# Shaping an antibody against a HicB antitoxin

The surface covered by this antibody Fv runs from an acidic stretch of helix, across a hydrophobic patch and a neighboring strand, to a small loop. It belongs to a HicB family antitoxin from a type II toxin-antitoxin system of Bacteroidota.

Target sequence: MKLTMIVSEGANGFFIGKIQEIPAVLTQGRSIEEAQENLQDALELYLEDMREENATDNAVWKKDLTLA

Starting Fv: VH: EVQLQQSGVELVRAGSSVKMSCKASGYTFTRHYINWVKQRPGQGLEWIGYNNPGNGDTTYNEKFKGKTTLTVDKSSNTAYMQLRSLTSEDSAVYFCARSFISVSPGLFDYWGQGTTLTVSS VL: DIQMTQIPSSLSASLGDRVSISCRASQDISEILNWYQQKPDGTIKLLIYFTDNLESGVPSRFSGSGSGTDYSLTISNLEQEDIATYFCQQGLEEPYTFGGGTKLEIK

The two are predicted to dock like this:
Amino acid sequence: MKLTMIVSEGANGFFIGKIQEIPAVLTQGRSIEEAQENLQDALELYLEDMREENATDNAVWKKDLTLA
Amino acid sequence: EVQLQQSGVELVRAGSSVKMSCKASGYTFTRHYINWVKQRPGQGLEWIGYNNPGNGDTTYNEKFKGKTTLTVDKSSNTAYMQLRSLTSEDSAVYFCARSFISVSPGLFDYWGQGTTLTVSS
Amino acid sequence: DIQMTQIPSSLSASLGDRVSISCRASQDISEILNWYQQKPDGTIKLLIYFTDNLESGVPSRFSGSGSGTDYSLTISNLEQEDIATYFCQQGLEEPYTFGGGTKLEIK
């Protein structure tokens, strides 16, 4: 499974990075490279937050799935 | 579930100070900003500023510098806003709201229920 | 500071109607425009983020559009629960700023 990083030029002179498949993940950077790095960090934090926010106490089975 | 629970109604005299709280639950407190927003009767919403609970840094809307002090207590997952030298112009409902930390744009995905402040003479 | 102008300030419509609320920014905000709903009890929730993305749990009769400086929120098939005040907000740069709000009433 792939996620798509999109970087575009923003009105404020910064570059705007977003994850196409996960629209809530959006960041800014002063260069394309900075936006890409910030976007990877933001994605990682977002996914970790989702793991915590969606955790359940009544599961009968759980397993971590690692995607290549 | 993410929740922001704010302290109760405040009735205070002009010239004094007040400190209100916003207790977070359901997420890692240090990974999101806590923003504060003012709503006066018959007026819109004004962004006051935020804390970064991870490092304690604070950013203020220039309009509210000198009026407000934003703090956090990581051990209790609680953010605080202190208002000083209160006047009738400070009578409002104050909300706390969560936003994504770091360089993410301002997006307030969860809101507290609001704290009503009434300043009397 | 980026000024946000919201029109109309109030709106009265019938159940089942389709309505639109306009939000204009004083400068290009690169589609970083959010919509919030404030119910009559004063509680606020996120409806739409980054112009056209529905927050989880928001009914599909809500939609957003726009670019540059001009944005809109559309509510189709109005229901009683849609009685609220709606605010737009730019998230591009600090200080984050809100539109003046649109109070929606069902007649």

Every structure here is computed, and every effect on binding is judged from a predicted interface rather than measured. HC and LC mark the antibody's heavy and light chains, and numbering is sequential along each chain. Each variant is compared with its parent, the best design up to that point.

## The acidic helix and the light chain's rim

What happens when HC Arg31Gln, HC Ser104Ala, LC Asn53Arg and LC Leu92Glu arrive together? HC Arg31 forms a salt bridge with target Asp49, and HC Ser104 grazes target Leu26. LC Asn53 meets target Pro23, while LC Leu92 contacts target Asn12 and Gln28. The set is expected to reduce affinity sharply. No reliable complex emerges, so the lost charge pair is only one possible cause.

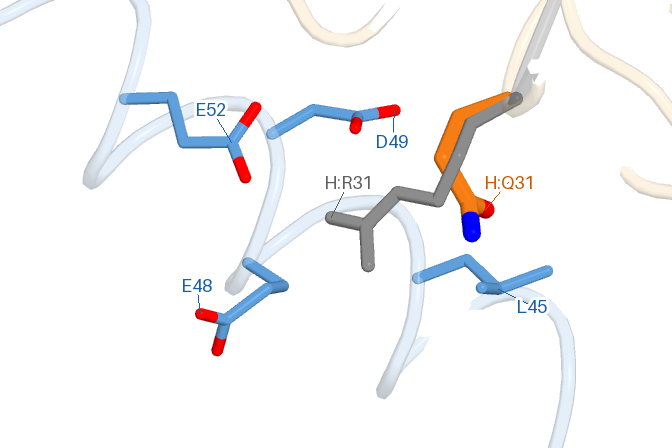
HC Arg31Gln is laid onto the parent's pose near target Glu48 and Asp49, with the old side chain gray, the new one orange and target residues blue. The close-ups each come from a single predicted structure, whose polar contacts are dashed; some don't hold up in repeat predictions, and the text doesn't count them.

How about HC Arg31Lys, with HC Thr28Tyr, LC Ser30His and LC Phe50Met? HC Thr28 hydrogen-bonds to target Glu52, LC Ser30 bonds to the backbone of target Ala11, and LC Phe50 covers target Pro23, Ala24 and Leu26. This is expected to hurt badly, and the binding mode becomes uncertain. Keeping a positive charge at HC 31 is not enough in this company.

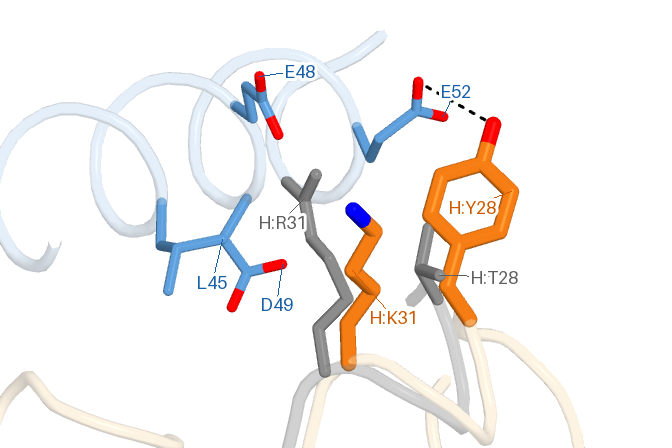
HC Arg31Lys and HC Thr28Tyr appear with target Glu48, Asp49 and Glu52.

What do HC Tyr27Phe, HC Pro105Ala, LC Phe50Gly and LC Asn53Ser do? Both original LC residues touch target Pro23, HC Tyr27 brushes target Glu53, and HC Pro105 has no stable partner. They are expected to reduce affinity greatly. The Fv cannot be placed with confidence, perhaps because glycine leaves the hydrophobic patch without its covering ring.

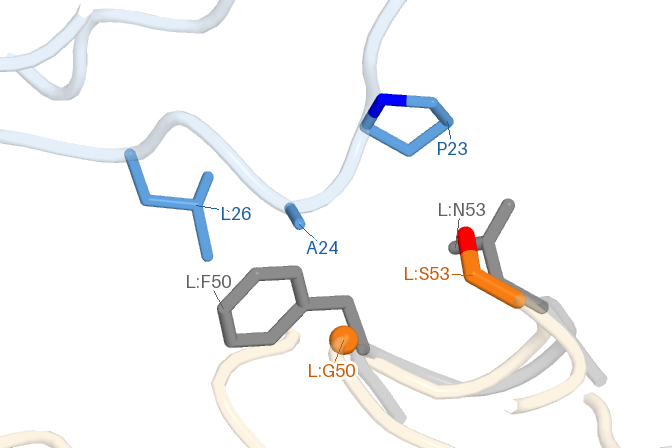
LC Phe50Gly and LC Asn53Ser are shown beside target Pro23, Ala24 and Leu26.

What if LC Ser30Arg alone replaces the serine bonded to the backbone of target Ala11? This single mutation is expected to hurt severely. There is no dependable structure to inspect, but a long, charged side chain probably fits poorly where a short hydroxyl reaches the loop.

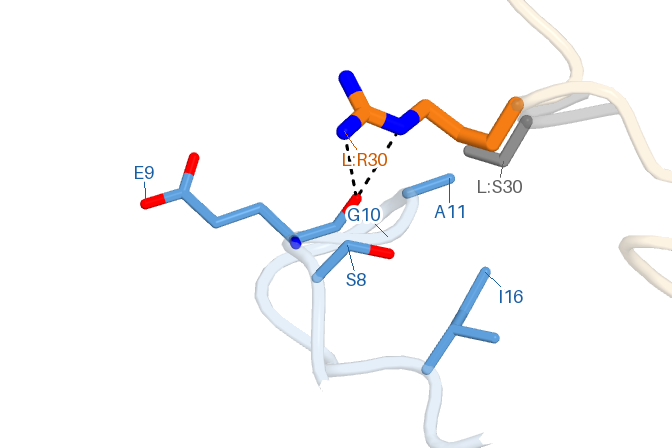
LC Ser30Arg is drawn with target Gly10, Ala11 and Ile16.

And if HC Arg31His replaces the salt bridge partner of target Asp49, while LC Glu93Tyr replaces a residue that only skims target Asn12? The pair is expected to enhance affinity, and both mutations enter the parent. HC His31 lies against target Leu45 and hydrogen-bonds to Asp49. LC Tyr93 rests on target Asn12 and bonds to the backbone of Ala11 and Asn12, although LC Leu92 loses its backbone bond to target Gln28. Each ring combines packing with hydrogen bonding, so either could supply the gain.

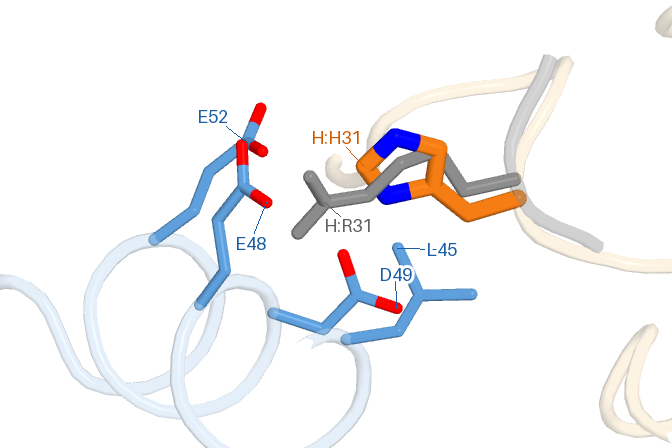
HC Arg31His is shown with target Leu45, Glu48 and Asp49.

## CDR-H3 between helix and strand

Where do HC His31Trp, HC Val103Leu, LC Asp28Glu and LC Tyr49Val lead? Besides the histidine at target Asp49, they alter residues touching target Asn38, Ala11 and the Pro23–Ala24 pair, respectively. Together they are expected to hurt greatly. No trustworthy pose identifies the cause, though tryptophan may be too bulky for the histidine's place.

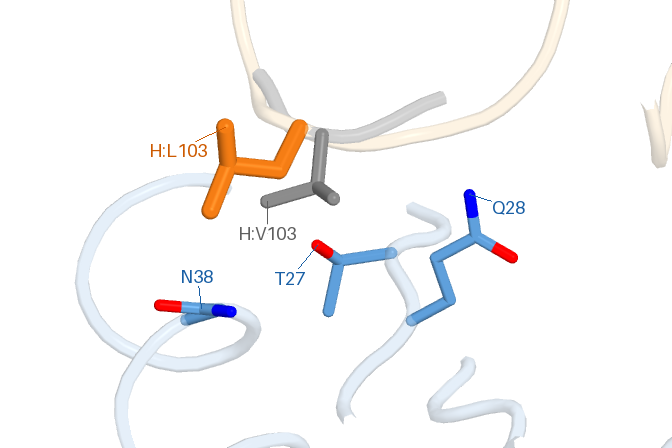
HC Val103Leu appears with target Thr27, Gln28 and Asn38.

HC Phe100 sits on target Ala42, Leu45 and Tyr46, HC Ser102 grazes target Leu26 and Ala42, and LC Ile32 leans on target Leu26. What follows from HC Phe100Leu, HC Ser102Lys and LC Ile32Ser, plus LC Ser30Arg at target Ala11? The variant is expected to reduce affinity steeply, and its placement is unresolved. Since LC Ser30Arg is damaging alone in the earlier parent, we learn little about the others.

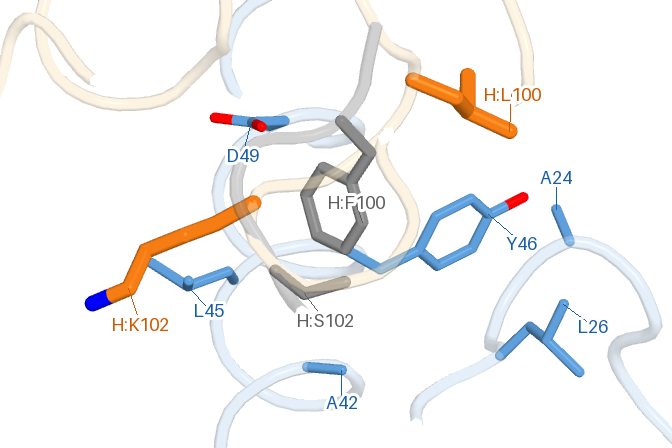
HC Phe100Leu and HC Ser102Lys are drawn with target Leu26, Ala42, Leu45 and Tyr46.

What does HC Phe100His do by itself on that patch of target Ala42, Leu45 and Tyr46? It is expected to hurt a great deal. The histidine keeps target Leu45 and hydrogen-bonds to Asp49, but leaves Ala42 and Tyr46. HC Val103 gains some packing, while HC His31 loses target Leu45 and HC His32 loses its bond to target Asp49. In this setting, the new polar contact apparently cannot repay what is lost.

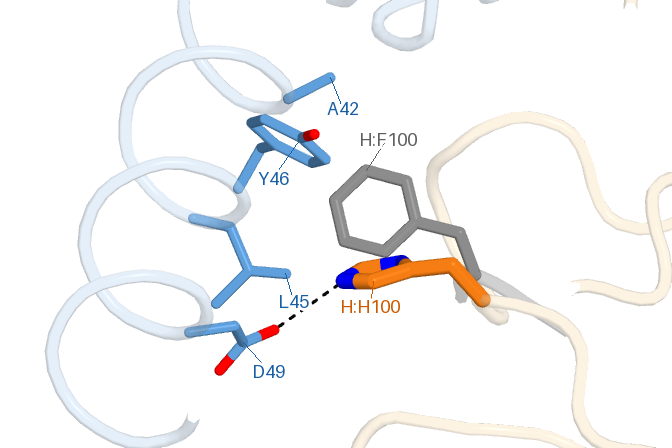
HC Phe100His is shown with target Ala42, Leu45, Tyr46 and Asp49.

Suppose HC Phe100His comes with HC Ser99Ile, HC Ser102Ala and HC Val103Ile. Given that the serines make little or no contact and the valine touches target Asn38, what should we predict? This combination is expected to help, and it becomes the parent. HC His100 now reaches target Leu45 and Tyr46 while bonding to Asp49. HC Ala102 settles on target Ala42, HC Ile103 meets target Val25 and Tyr46, and the backbone of HC Ser104 pairs with that of target Leu26 and Thr27. More hydrophobic neighbors may seat the loop so that histidine fits, though no single mutation can claim the credit.

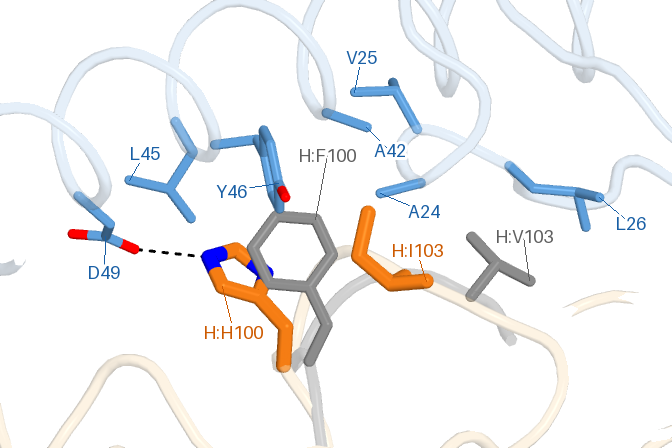
HC Phe100His and HC Val103Ile appear with target Val25, Leu45, Tyr46 and Asp49.

## The strand edge and the adjoining loop

HC Ser104 also hydrogen-bonds to target Gln28, while LC Asp28, Asn53 and Leu92 touch target Ala11, Pro23 and Asn12, respectively. How do HC Ser104Arg, LC Asp28Glu, LC Asn53His and LC Leu92Phe fare? They are expected to reduce affinity. The backbone pairing survives, and LC Phe92 finds target Ala11 and Phe14. However, LC Glu28 scarcely reaches target Ala11 and LC Tyr93 loses its bond there, suggesting a disturbed fit around the loop.

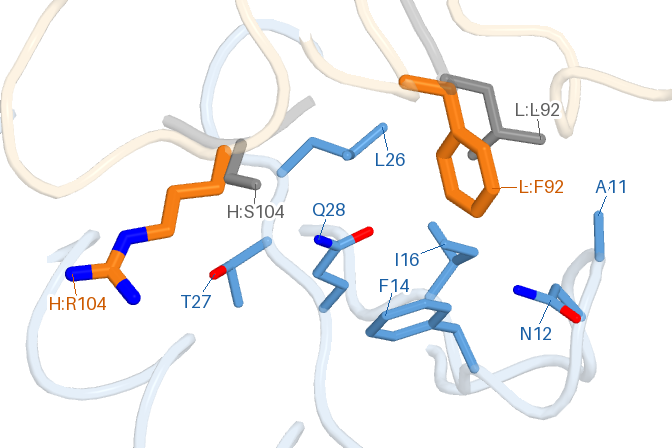
HC Ser104Arg and LC Leu92Phe are shown with target Ala11, Phe14, Leu26 and Gln28.

What about HC Pro105Gly, which removes a ring resting on target Leu26 and Gln28? It is expected to enhance affinity and is carried forward. Glycine itself hardly contacts the target, but HC Ile103 gains target Ala24. HC Ser104 nestles against target Leu26 and Thr27, while giving up a hydrogen bond each to Thr27 and Gln28. Releasing proline's backbone constraint probably lets these neighbors pack more closely.

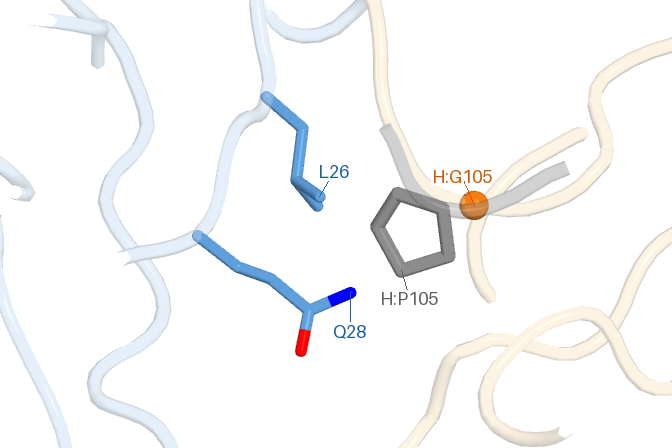
HC Pro105Gly is drawn beside target Leu26 and Gln28.

Does it matter if HC Gly105Ala adds a methyl group near target Leu26 while LC Asp28Asn removes a charge at target Ala11? The pair is expected to hurt. Both positions keep their contacts, but amid other shifts HC Ile103 loses target Val25 and HC Ser104 loses its packing against target Leu26. That fits a preference for glycine, although the LC mutation may contribute.

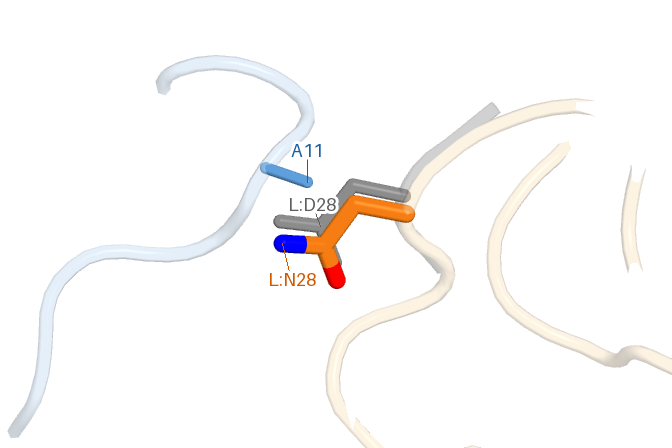
LC Asp28Asn is shown next to target Ala11.

## The helix end and the hydrophobic patch

HC Arg98 forms a salt bridge with target Glu53, and HC Ile103 sits among target Ala24, Val25 and Tyr46. What comes of HC Arg98Asn with HC Ile103Tyr? They are expected to reduce affinity drastically. The salt bridge disappears, along with nearby contacts to target Glu52 and Glu53. HC Tyr103 keeps target Ala24 but trades Val25 and Tyr46 for Leu26. Either a lost anchor or an oversized ring could be responsible.

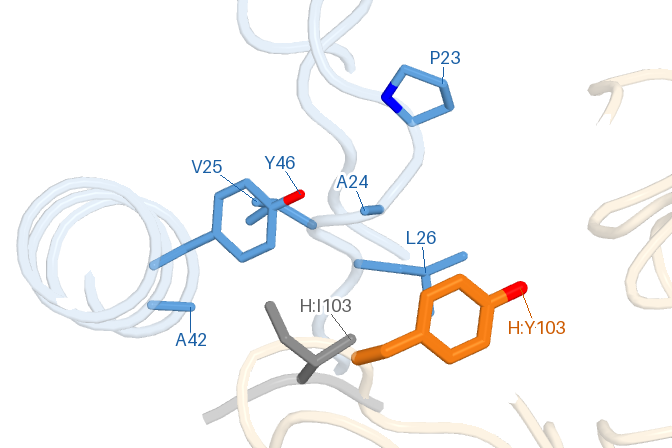
HC Ile103Tyr appears with target Ala24, Val25, Leu26 and Tyr46.

How does the interface take HC Tyr27Trp and LC Tyr49Asp, where the first tyrosine lies on target Glu53 and the second on target Pro23 and Ala24? The change is expected to hurt heavily. HC Trp27 retains its contact, but LC Asp49 loses target Pro23, and LC Phe50 slips off target Ala24. A short, charged group on a nonpolar patch seems the likelier problem.

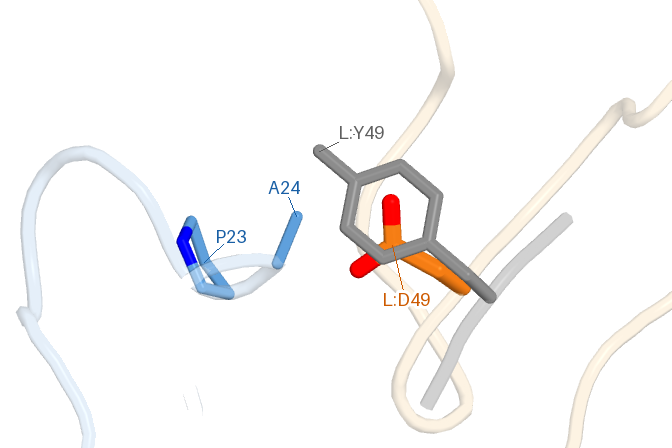
LC Tyr49Asp is drawn with target Pro23 and Ala24.

What would you expect from HC Tyr27Leu, HC Arg98Lys, LC Ile32Val and LC Tyr93Gly? Both original HC residues contact target Glu53, LC Ile32 touches target Leu26, and LC Tyr93 holds target Ala11 and Asn12. The set is expected to reduce affinity. HC Leu27 still meets target Glu53, and HC His32 gains a bond to it, but HC Lys98 and LC Gly93 make no lasting contact, and LC Val32 leaves target Leu26. Shorter side chains seem to lack the reach, even when their chemistry is similar.

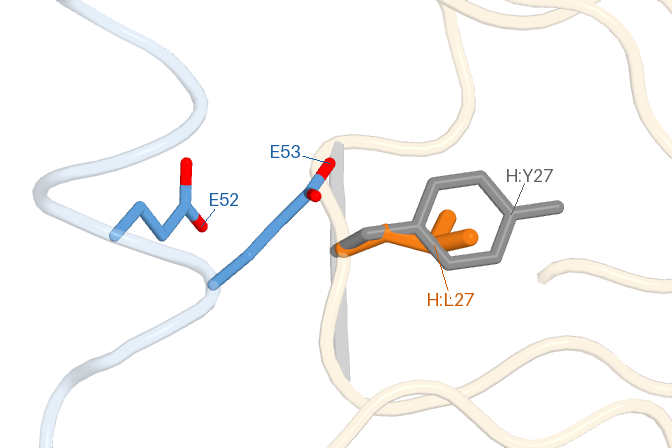
HC Tyr27Leu is shown near target Glu52 and Glu53.

Take HC Arg98His, HC Ser104His, LC Tyr49Met and LC Leu92Met. What is the effect of changing the partners of target Glu53, the Leu26–Gln28 strand, the Pro23–Ala24 pair and Asn12 at once? It is expected to hurt severely, and no convincing complex forms. Losing the salt bridge may matter, but the causes cannot be separated.

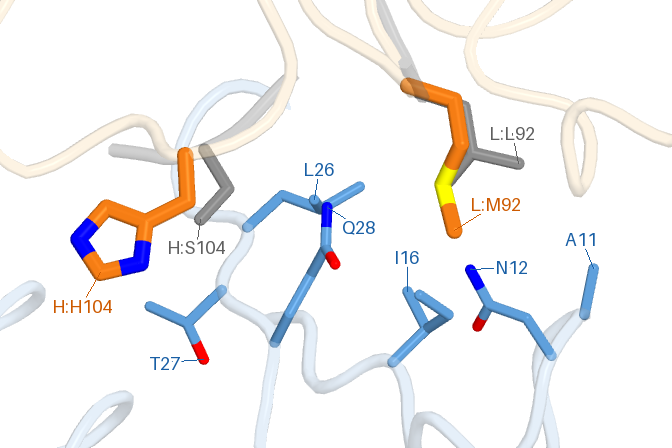
HC Ser104His and LC Leu92Met appear with target Asn12, Leu26, Thr27 and Gln28.

What of HC Ala102Val, where alanine meets target Ala42, with LC Asn53Ser, where asparagine meets target Pro23? These are expected to reduce affinity greatly. Valine's branch may crowd the helix, or serine may lose the proline contact, but without a credible pose neither idea can be checked.

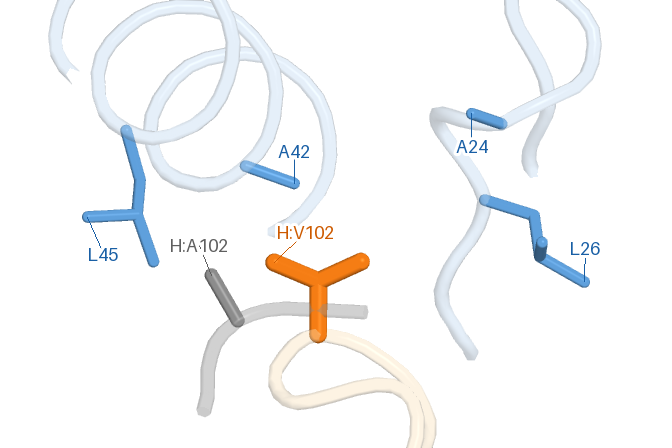
HC Ala102Val is drawn with target Ala24, Leu26, Ala42 and Leu45.

## The whole interface

The best design carries HC Arg31His, Ser99Ile, Phe100His, Ser102Ala, Val103Ile and Pro105Gly, together with LC Glu93Tyr. Its interface is confidently predicted, and these mutations together are expected to enhance affinity greatly over the start.

Final Fv: VH: EVQLQQSGVELVRAGSSVKMSCKASGYTFTHHYINWVKQRPGQGLEWIGYNNPGNGDTTYNEKFKGKTTLTVDKSSNTAYMQLRSLTSEDSAVYFCARIHIAISGGLFDYWGQGTTLTVSS VL: DIQMTQIPSSLSASLGDRVSISCRASQDISEILNWYQQKPDGTIKLLIYFTDNLESGVPSRFSGSGSGTDYSLTISNLEQEDIATYFCQQGLYEPYTFGGGTKLEIK

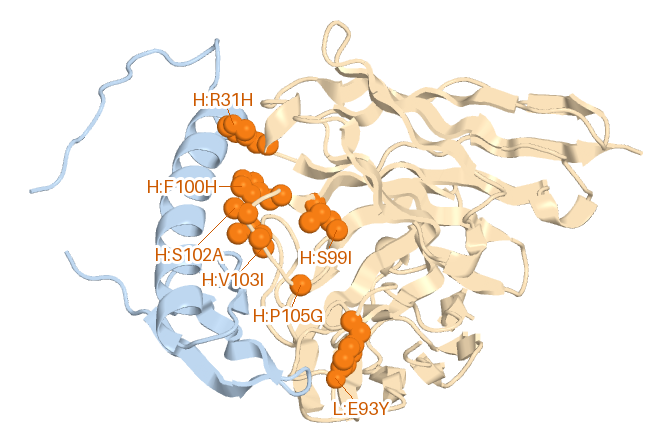
The final complex shows the target in pale blue and the binder in pale orange, with side chains that differ from the start as orange spheres.

Along the target's helix, the predictions favor arginine at HC 98 for target Glu53, threonine at HC 28 for target Glu52, and histidines at HC 31 and 100 that both cover target Leu45 and bond to Asp49. HC His100 is favored only alongside the other CDR-H3 mutations.

Between helix and strand, they favor a small alanine at HC 102, an aliphatic isoleucine at HC 103 and a flexible glycine at HC 105, with the backbone of HC Ser104 paired to target Leu26. Aromatic rings at LC 49 and 50 and isoleucine at LC 32 cover the target's Pro23–Leu26 patch, while LC Ser30 and LC Tyr93 hydrogen-bond to the loop at target Ala11.

The clearest things to avoid are arginine at LC 30 and HC Phe100His on its own. Less directly, since those mutations come in groups, the predictions also disfavor replacing HC Arg98, stripping the light chain's aromatic rings, or adding bulk at HC 102 through 105.